Designing a nanobody against a DUF3606 domain

This site on a DUF3606 domain-containing protein from Sphingobacteriaceae poses a problem of mixed chemistry. Its helices place aromatic rings beside charged side chains, and flanking loops expose backbone groups, so a binder must cover greasy surface while satisfying polar atoms. All structures and outcomes here are model predictions, not experimental results.

Target sequence: MDNPNWKGNPDRDRISLDEDYEVRYWSHKWGISPEQLTEAEQKAGSNIVRKVHDALCELGYMKPQIGN

Starting nanobody: QVQLVESGGGSVQAGGSLRLSCAASGNTSSIILFGWFRQAPGKEREGVAALFTRDGVTYYADSVKGRFTVSLDNAKNTVYLQMNSLKPEDTALYYCAADLKFDEDSLSYYGPNYYWGQGTQVTVSA

Computed backbone of the complex, before any changes:
């Protein structure tokens, strides 16, 4: 089975923990570890980007964006 | 805010080589990812190569693996795409792209938000 082709920008509002590129992308984008990302996805019960981000904020790994 | 300027495009015969450059300026210390994309006439823009700036890890489209190499000169804030063994199918407008680390203390979007250069044309003749 060939690896999925790299597509550059994530085109979906989901985070796939099974894809090395996506884990690296979101970890670097948000300044968190892969372990923190996994924990947030488990807490959110969802791989939807907004819900994972909200869970990271609830866990204290990120803070809410100012101006909202 | 980041500005990207590509250069190095041109015409070459199949089997030849070209090296593209992308000079970054502005808030370059926040860049987490450089990408090279391409778009041929009548086709969707596709990712070609990516480089993560913190750890230097690279990714390539299957169609270019073994032929193209992306690299970064941190001192010059310049990313390169070395293209070897070029084929007519590689003919496209090539774009440099950058994405920045999310900053919760600003109004930036928490998800992907690429900055793009204007592109440089690569034409490979049979």
């Amino acid at each position: 089975m060939d690896n999925p082709n790299w597509k550059g920008n994530p085109d979906r509002d989901r985070i796939s923990l099974d894809e090395d590129y996506e884990v690296r992308y979101w970890s670097h984008k948000w300044g968190i570890s892969p372990e923190q990302l996994t924990e947030a996805e488990q807490k959110a019960g969802s791989n939807i980007v907004r819900k994972v981000h909200d869970a990271l904020c609830e866990l204290g790994y990120m803070k809410p964006q100012i101006g909202n | 805010q980041v500005q990207l300027v590509e250069s190095g495009g041109g015409s070459v015969q199949a089997g030849g080589s070209l090296r593209l450059s992308c000079a970054a300026s502005g808030n370059t210390s926040s860049i987490i990812l450089f990408g090279w994309f391409r778009q041929a006439p009548g086709k969707e823009r596709e990712g070609v190569a990516a480089l993560f700036t913190r750890d230097g890890v690279t990714y390539y489209a299957d169609s270019v693996k073994g032929r193209f190499t992306v690299s970064l000169d941190n001192a010059k804030n310049t990313v390169y795409l070395q293209m070897n063994s070029l084929k007519p199918e590689d003919t496209a407008l090539y774009y440099c792209a950058a994405d920045l680390k999310f900053d919760e203390d600003s109004l930036s979007y928490y998800g992907p938000n690429y900055y793009w250069g204007q592109g440089t044309q690569v034409t490979v003749s049979a």

Residues are numbered sequentially along each chain, without an antibody numbering scheme. Each design makes one swap in the incumbent, the best binder so far, and is compared with it.

1. How would Tyr114Leu change the interaction with the target? It is predicted to weaken it. In the binder's CDR3 loop, the tyrosine only grazes target Gly8 and Tyr21, and leucine just brushes target Pro4. Such faint contacts do not explain the decline, and tyrosine stays.

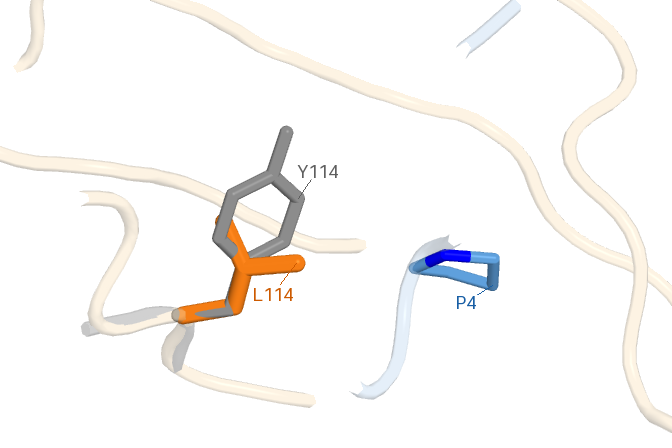
Tyr114Leu near target Pro4, with the old binder overlaid on the new pose, the old side chain gray, the new one orange and target residues blue. Dashes in these pictures mark polar contacts in a single prediction; the discussion ignores those that don't recur across predictions.

2. Would the Tyr110Ile variant bind better or worse than the incumbent? Better, by prediction. Like the tyrosine, this CDR3 isoleucine makes a backbone hydrogen bond to target Trp30 and rests against target Val49, Arg50 and His53. Nearby, binder Tyr109 gains a hydrogen bond to the backbone of target Arg12, and binder Pro112 packs against that arginine. A compact, branched side chain may let the loop settle more closely. This design becomes the incumbent.

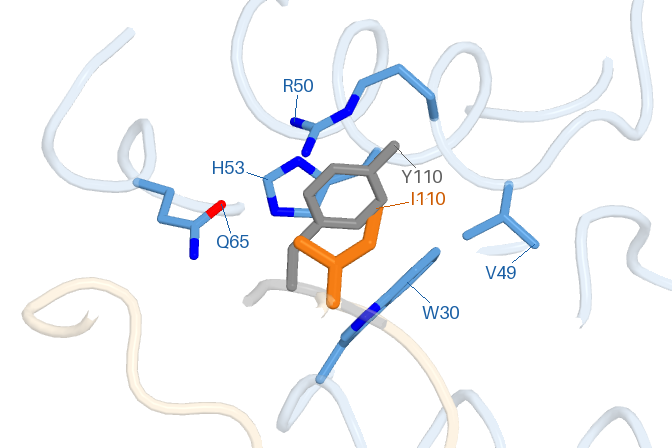
Tyr110Ile with target Trp30, Val49, Arg50 and His53.

3. A colleague thinks Ile110Phe binds more poorly than the incumbent; is that so? Yes, the model expects much poorer binding. Phenylalanine still touches target Val49 and His53 but loses Arg50 and the backbone bond to Trp30. Binder Ser106 and Ser108 also lose their bonds to target Gln65. The rigid ring probably displaces the loop, so being hydrophobic is not enough here.

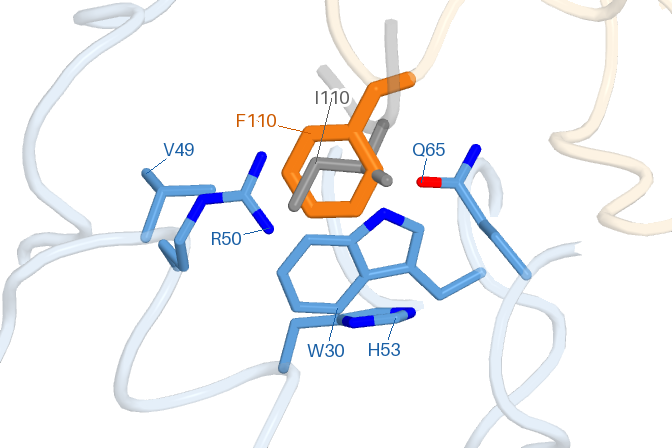
Ile110Phe with target Trp30, Val49, Arg50, His53 and Gln65.

4. Is Tyr59Asn likely to strengthen binding? No, the prediction is weaker binding. This CDR2 tyrosine hydrogen-bonds to target Asp20 and Arg24 while lying against both and Tyr21. Asparagine touches target Trp6 and Tyr21 but makes neither bond. Although polar, it seems too short to reach the charged pair.

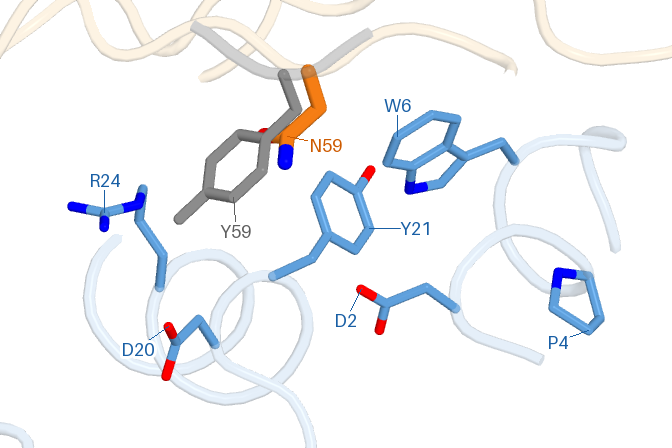
Tyr59Asn with target Trp6, Asp20, Tyr21 and Arg24.

5. Would the binder fare better or worse after Tyr114Met? Worse, according to the model. A glancing contact with target Tyr21 gives way to one with Asn9. Elsewhere some contacts form, while binder Phe102 loses packing and binder Glu104 loses its backbone bond to target Ile66. Since leucine also falls short, the tyrosine may help support CDR3 itself.

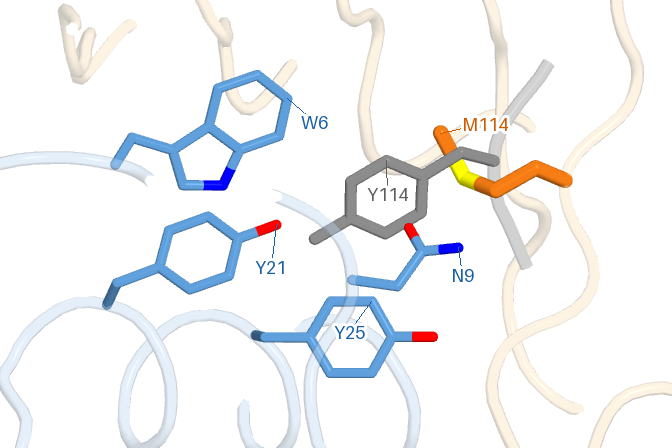
Tyr114Met with target Trp6, Asn9, Tyr21 and Tyr25.

6. If we introduce Phe52Trp, should the binder improve? No, a decline is expected. Both rings, at this CDR2 position, lie against target Tyr21, Arg24, Tyr25 and His28. With tryptophan, however, binder Ile32 and Leu33 leave target Tyr25, and binder Tyr59 loses its bond to target Asp20. Despite some new contacts, the larger ring appears to crowd its neighbors.

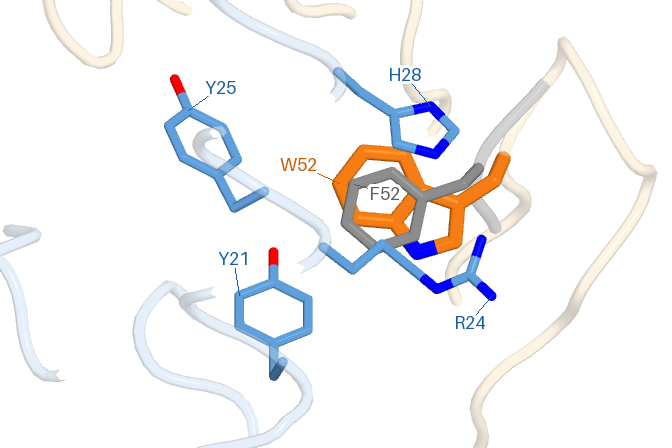
Phe52Trp with target Tyr21, Arg24, Tyr25 and His28.

7. What would Phe102Gly do to the interaction? It would weaken it greatly, the model predicts. This CDR3 phenylalanine nestles among target Lys29, Trp30, Met62 and Gln65. Glycine keeps only the backbone bond to Lys29, and the following stretch of loop loses bonds to target Lys63, Gln65 and Ile66. The ring probably anchors that whole stretch.

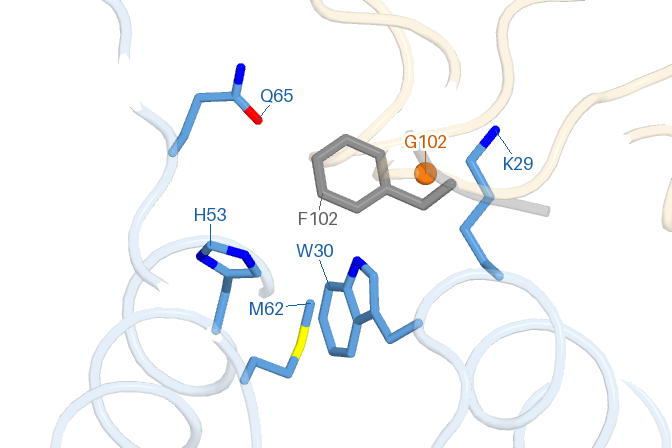
Phe102Gly with target Lys29, Trp30, Met62 and Gln65.

8. Would the Phe52Tyr variant bind better or worse than the incumbent? Its predicted binding is worse. Tyrosine keeps target Arg24, Tyr25 and His28 but loses Tyr21, and binder Tyr59 no longer packs against target Asp20. The added hydroxyl finds no hydrogen-bond partner on the target and may force the ring to shift.

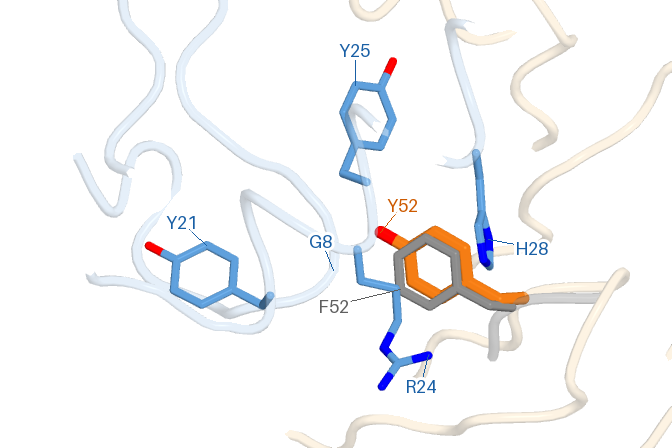
Phe52Tyr with target Tyr21, Arg24, Tyr25 and His28.

9. Is a colleague right that Phe102Glu binds more poorly than the incumbent? Yes, and by a wide predicted margin. Glutamate keeps the backbone bond to target Lys29 and both touches and hydrogen-bonds to Trp30, but gives up the packing against Lys29, Met62 and Gln65. Binder Glu104 also loses packing on target Lys63 and its bond to Ile66. A carboxylate is costly to bury and apparently cannot replace the ring's broad surface.

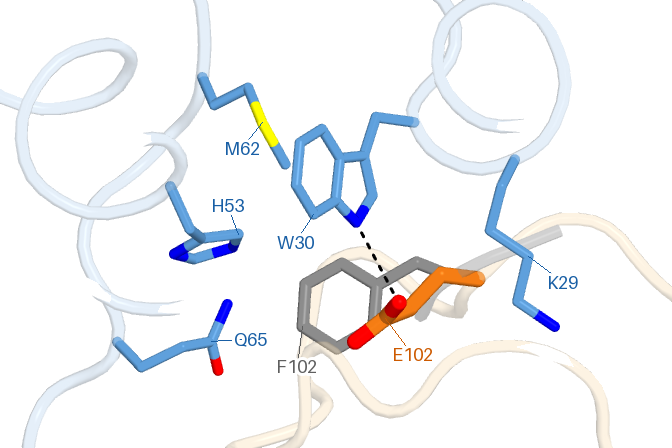
Phe102Glu with target Lys29, Trp30, Met62 and Gln65.

10. Is Leu107Phe likely to tighten binding? No, it is predicted to be about neutral. This CDR3 side chain trades contact with target Ile66 for contact with Gly67, near the end of the chain. That edge of the site may be open enough to accept either shape. The incumbent keeps its leucine.

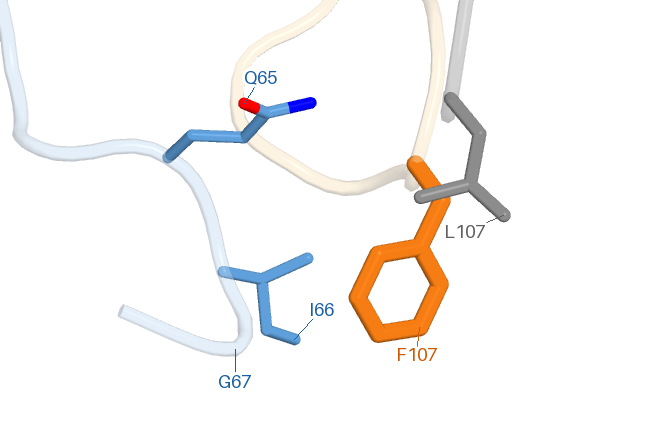
Leu107Phe with target Gln65, Ile66 and Gly67.

11. Would binding be better or worse after Asp55His? Far worse, as modelled. The CDR2 aspartate forms a salt bridge with target Arg24, which histidine, lacking a negative charge, cannot reproduce. That loss is a plausible cause, but the model cannot place this variant reliably, so its contacts are unknown.

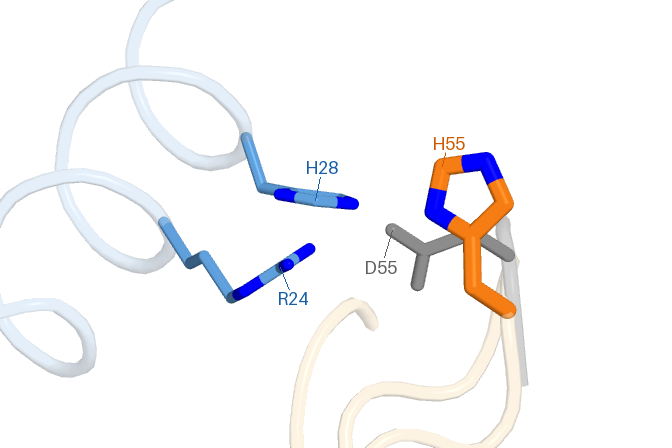
Asp55His with target Arg24 and His28.

12. Should we expect an improvement from Phe52Leu? No, the model points to a decline. Leucine retains target Tyr21, Arg24 and Tyr25 but misses His28, while binder Tyr59 loses its hold on target Arg24 and its packing against Asp20. Larger, more polar and smaller replacements all disturb Tyr59, suggesting that phenylalanine both fits the helix and positions its neighbor.

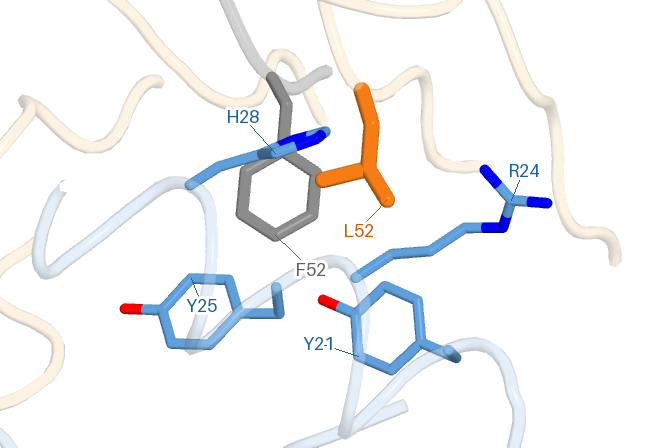
Phe52Leu with target Tyr21, Arg24, Tyr25 and His28.

13. How would Ile110Ser affect the interaction? The prediction is a large weakening. Serine loses the packing against target Val49, Arg50 and His53 and the backbone bond to Trp30, merely skimming Arg12 and Trp26. Other CDR3 bonds, to target Lys63, Gln65 and Ile66, also disappear. This position seems to need nonpolar bulk, best supplied so far by isoleucine.

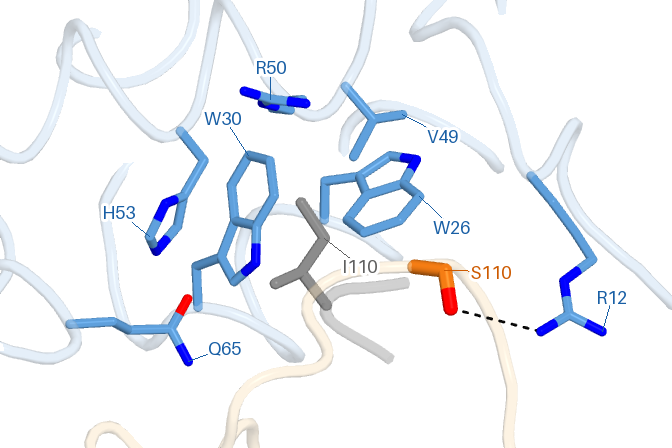
Ile110Ser with target Trp26, Trp30, Val49, Arg50 and His53.

14. Would the Glu104Pro variant bind better or worse than the incumbent? It is predicted to bind better. Proline gives up this CDR3 glutamate's salt bridge with target Lys63, yet still packs against that lysine and keeps the backbone bond to target Ile66. Binder Ile110 also loses touch with target Arg50, so the contacts do not explain the gain. Proline restricts backbone motion and may hold the loop in its bound shape. This design, carrying Tyr110Ile + Glu104Pro, becomes the incumbent.

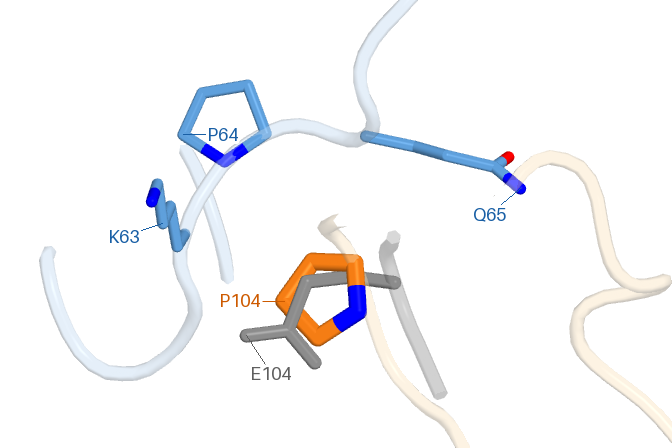
Glu104Pro with target Lys63, Pro64 and Gln65.

15. A colleague suspects that Asp105Asn binds more poorly than the incumbent; does the model agree? Yes, it predicts a steep drop. The CDR3 aspartate forms a salt bridge with target Lys63, whereas neutral asparagine touches and hydrogen-bonds to target Gln65. The binder shifts, and its Pro104 loses contact with Lys63. Charge probably matters here, perhaps especially with the neighboring glutamate gone.

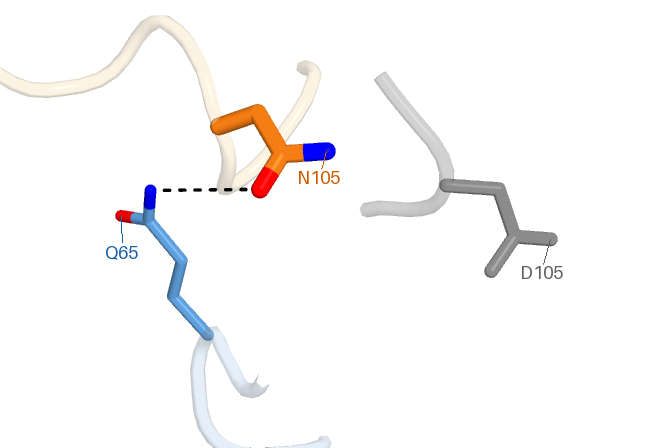
Asp105Asn near target Gln65, with the old binder overlaid on the new pose.

16. Is Ser106Asn likely to strengthen binding? No, it is expected to weaken it. Either residue at this CDR3 position bonds to target Gln65 through its backbone. Binder Pro104 gains contact with Gln65, while binder Ile110 loses target Val49. The larger side chain may nudge the loop, though these small changes leave the cause uncertain.

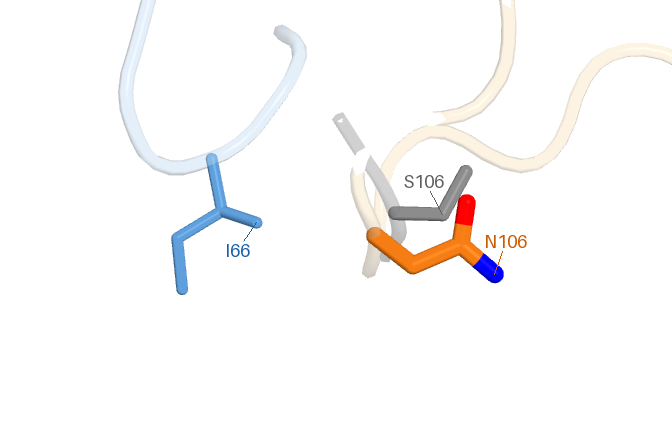
Ser106Asn near target Ile66.

17. Would the binder do better or worse after Asp99Tyr? Worse, the model suggests. This CDR3 aspartate hydrogen-bonds to target Tyr25 and forms a salt bridge with Lys29. Tyrosine makes neither link, instead bonding to target Asn9 and lying against Asn9, Pro10, Asp11 and Tyr25. Binder Ile110 also loses its bond to target Trp30. The added surface apparently fails to repay the lost polar pairings.

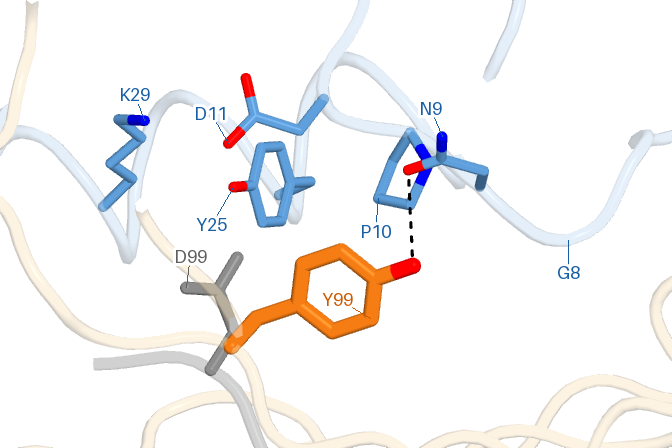
Asp99Tyr with target Asn9, Pro10, Asp11, Tyr25 and Lys29.

18. If we introduce Phe102Val, should we expect improvement? No, a large decline is predicted. Valine preserves the backbone bond to target Lys29 but packs only against Trp30, leaving Met62 and Gln65 out of reach. Glycine, glutamate and valine all keep that bond and all fare far worse, which points to the ring as the important feature.

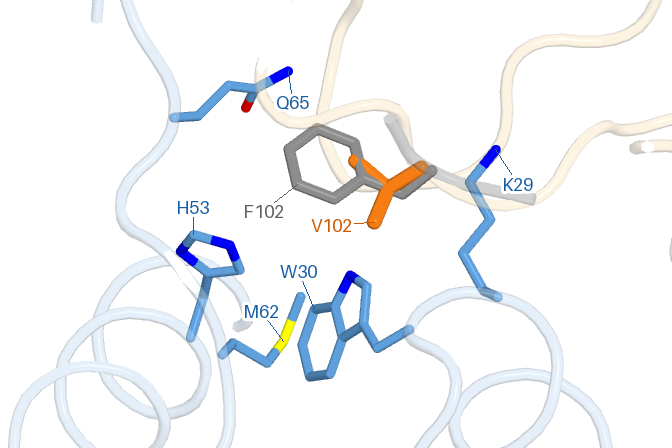
Phe102Val with target Lys29, Trp30, Met62 and Gln65.

The best design overall is Tyr110Ile + Glu104Pro. It is predicted to bind far better than the starting nanobody, and its interface is modelled with confidence.

Final sequence: QVQLVESGGGSVQAGGSLRLSCAASGNTSSIILFGWFRQAPGKEREGVAALFTRDGVTYYADSVKGRFTVSLDNAKNTVYLQMNSLKPEDTALYYCAADLKFDPDSLSYIGPNYYWGQGTQVTVSA

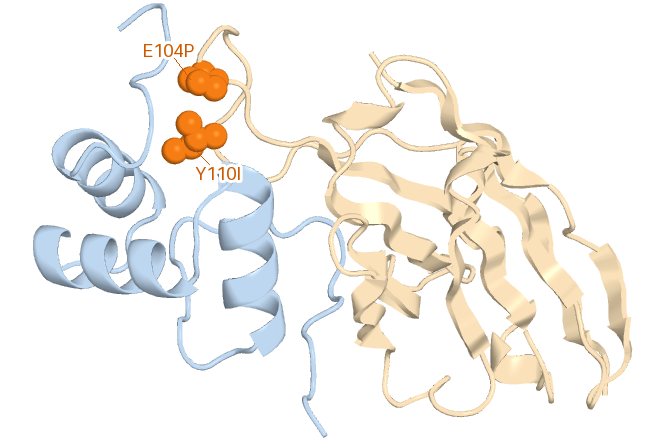
The final complex, with the target pale blue, the binder pale orange and the side chains changed by Tyr110Ile + Glu104Pro as orange spheres.

For this target, the predictions favor closely fitted nonpolar side chains: binder Phe102 among target Lys29, Trp30, Met62 and Gln65; binder Ile110 against target Val49 and His53; and binder Phe52 along the helix from target Tyr21 to His28. They also favor aspartates at binder positions 55, 99 and 105, facing target Arg24, Lys29 and Lys63 respectively, and a tyrosine at 59 that reaches target Asp20 and Arg24.

Within CDR3, the model prefers proline at 104, serine at 106 and tyrosine at 114, while 107 accepts leucine or phenylalanine. It argues against shrinking or charging the side chain at 102, putting a ring or a small polar group at 110, altering the ring at 52, and giving up any of those aspartates, even for extra contact surface.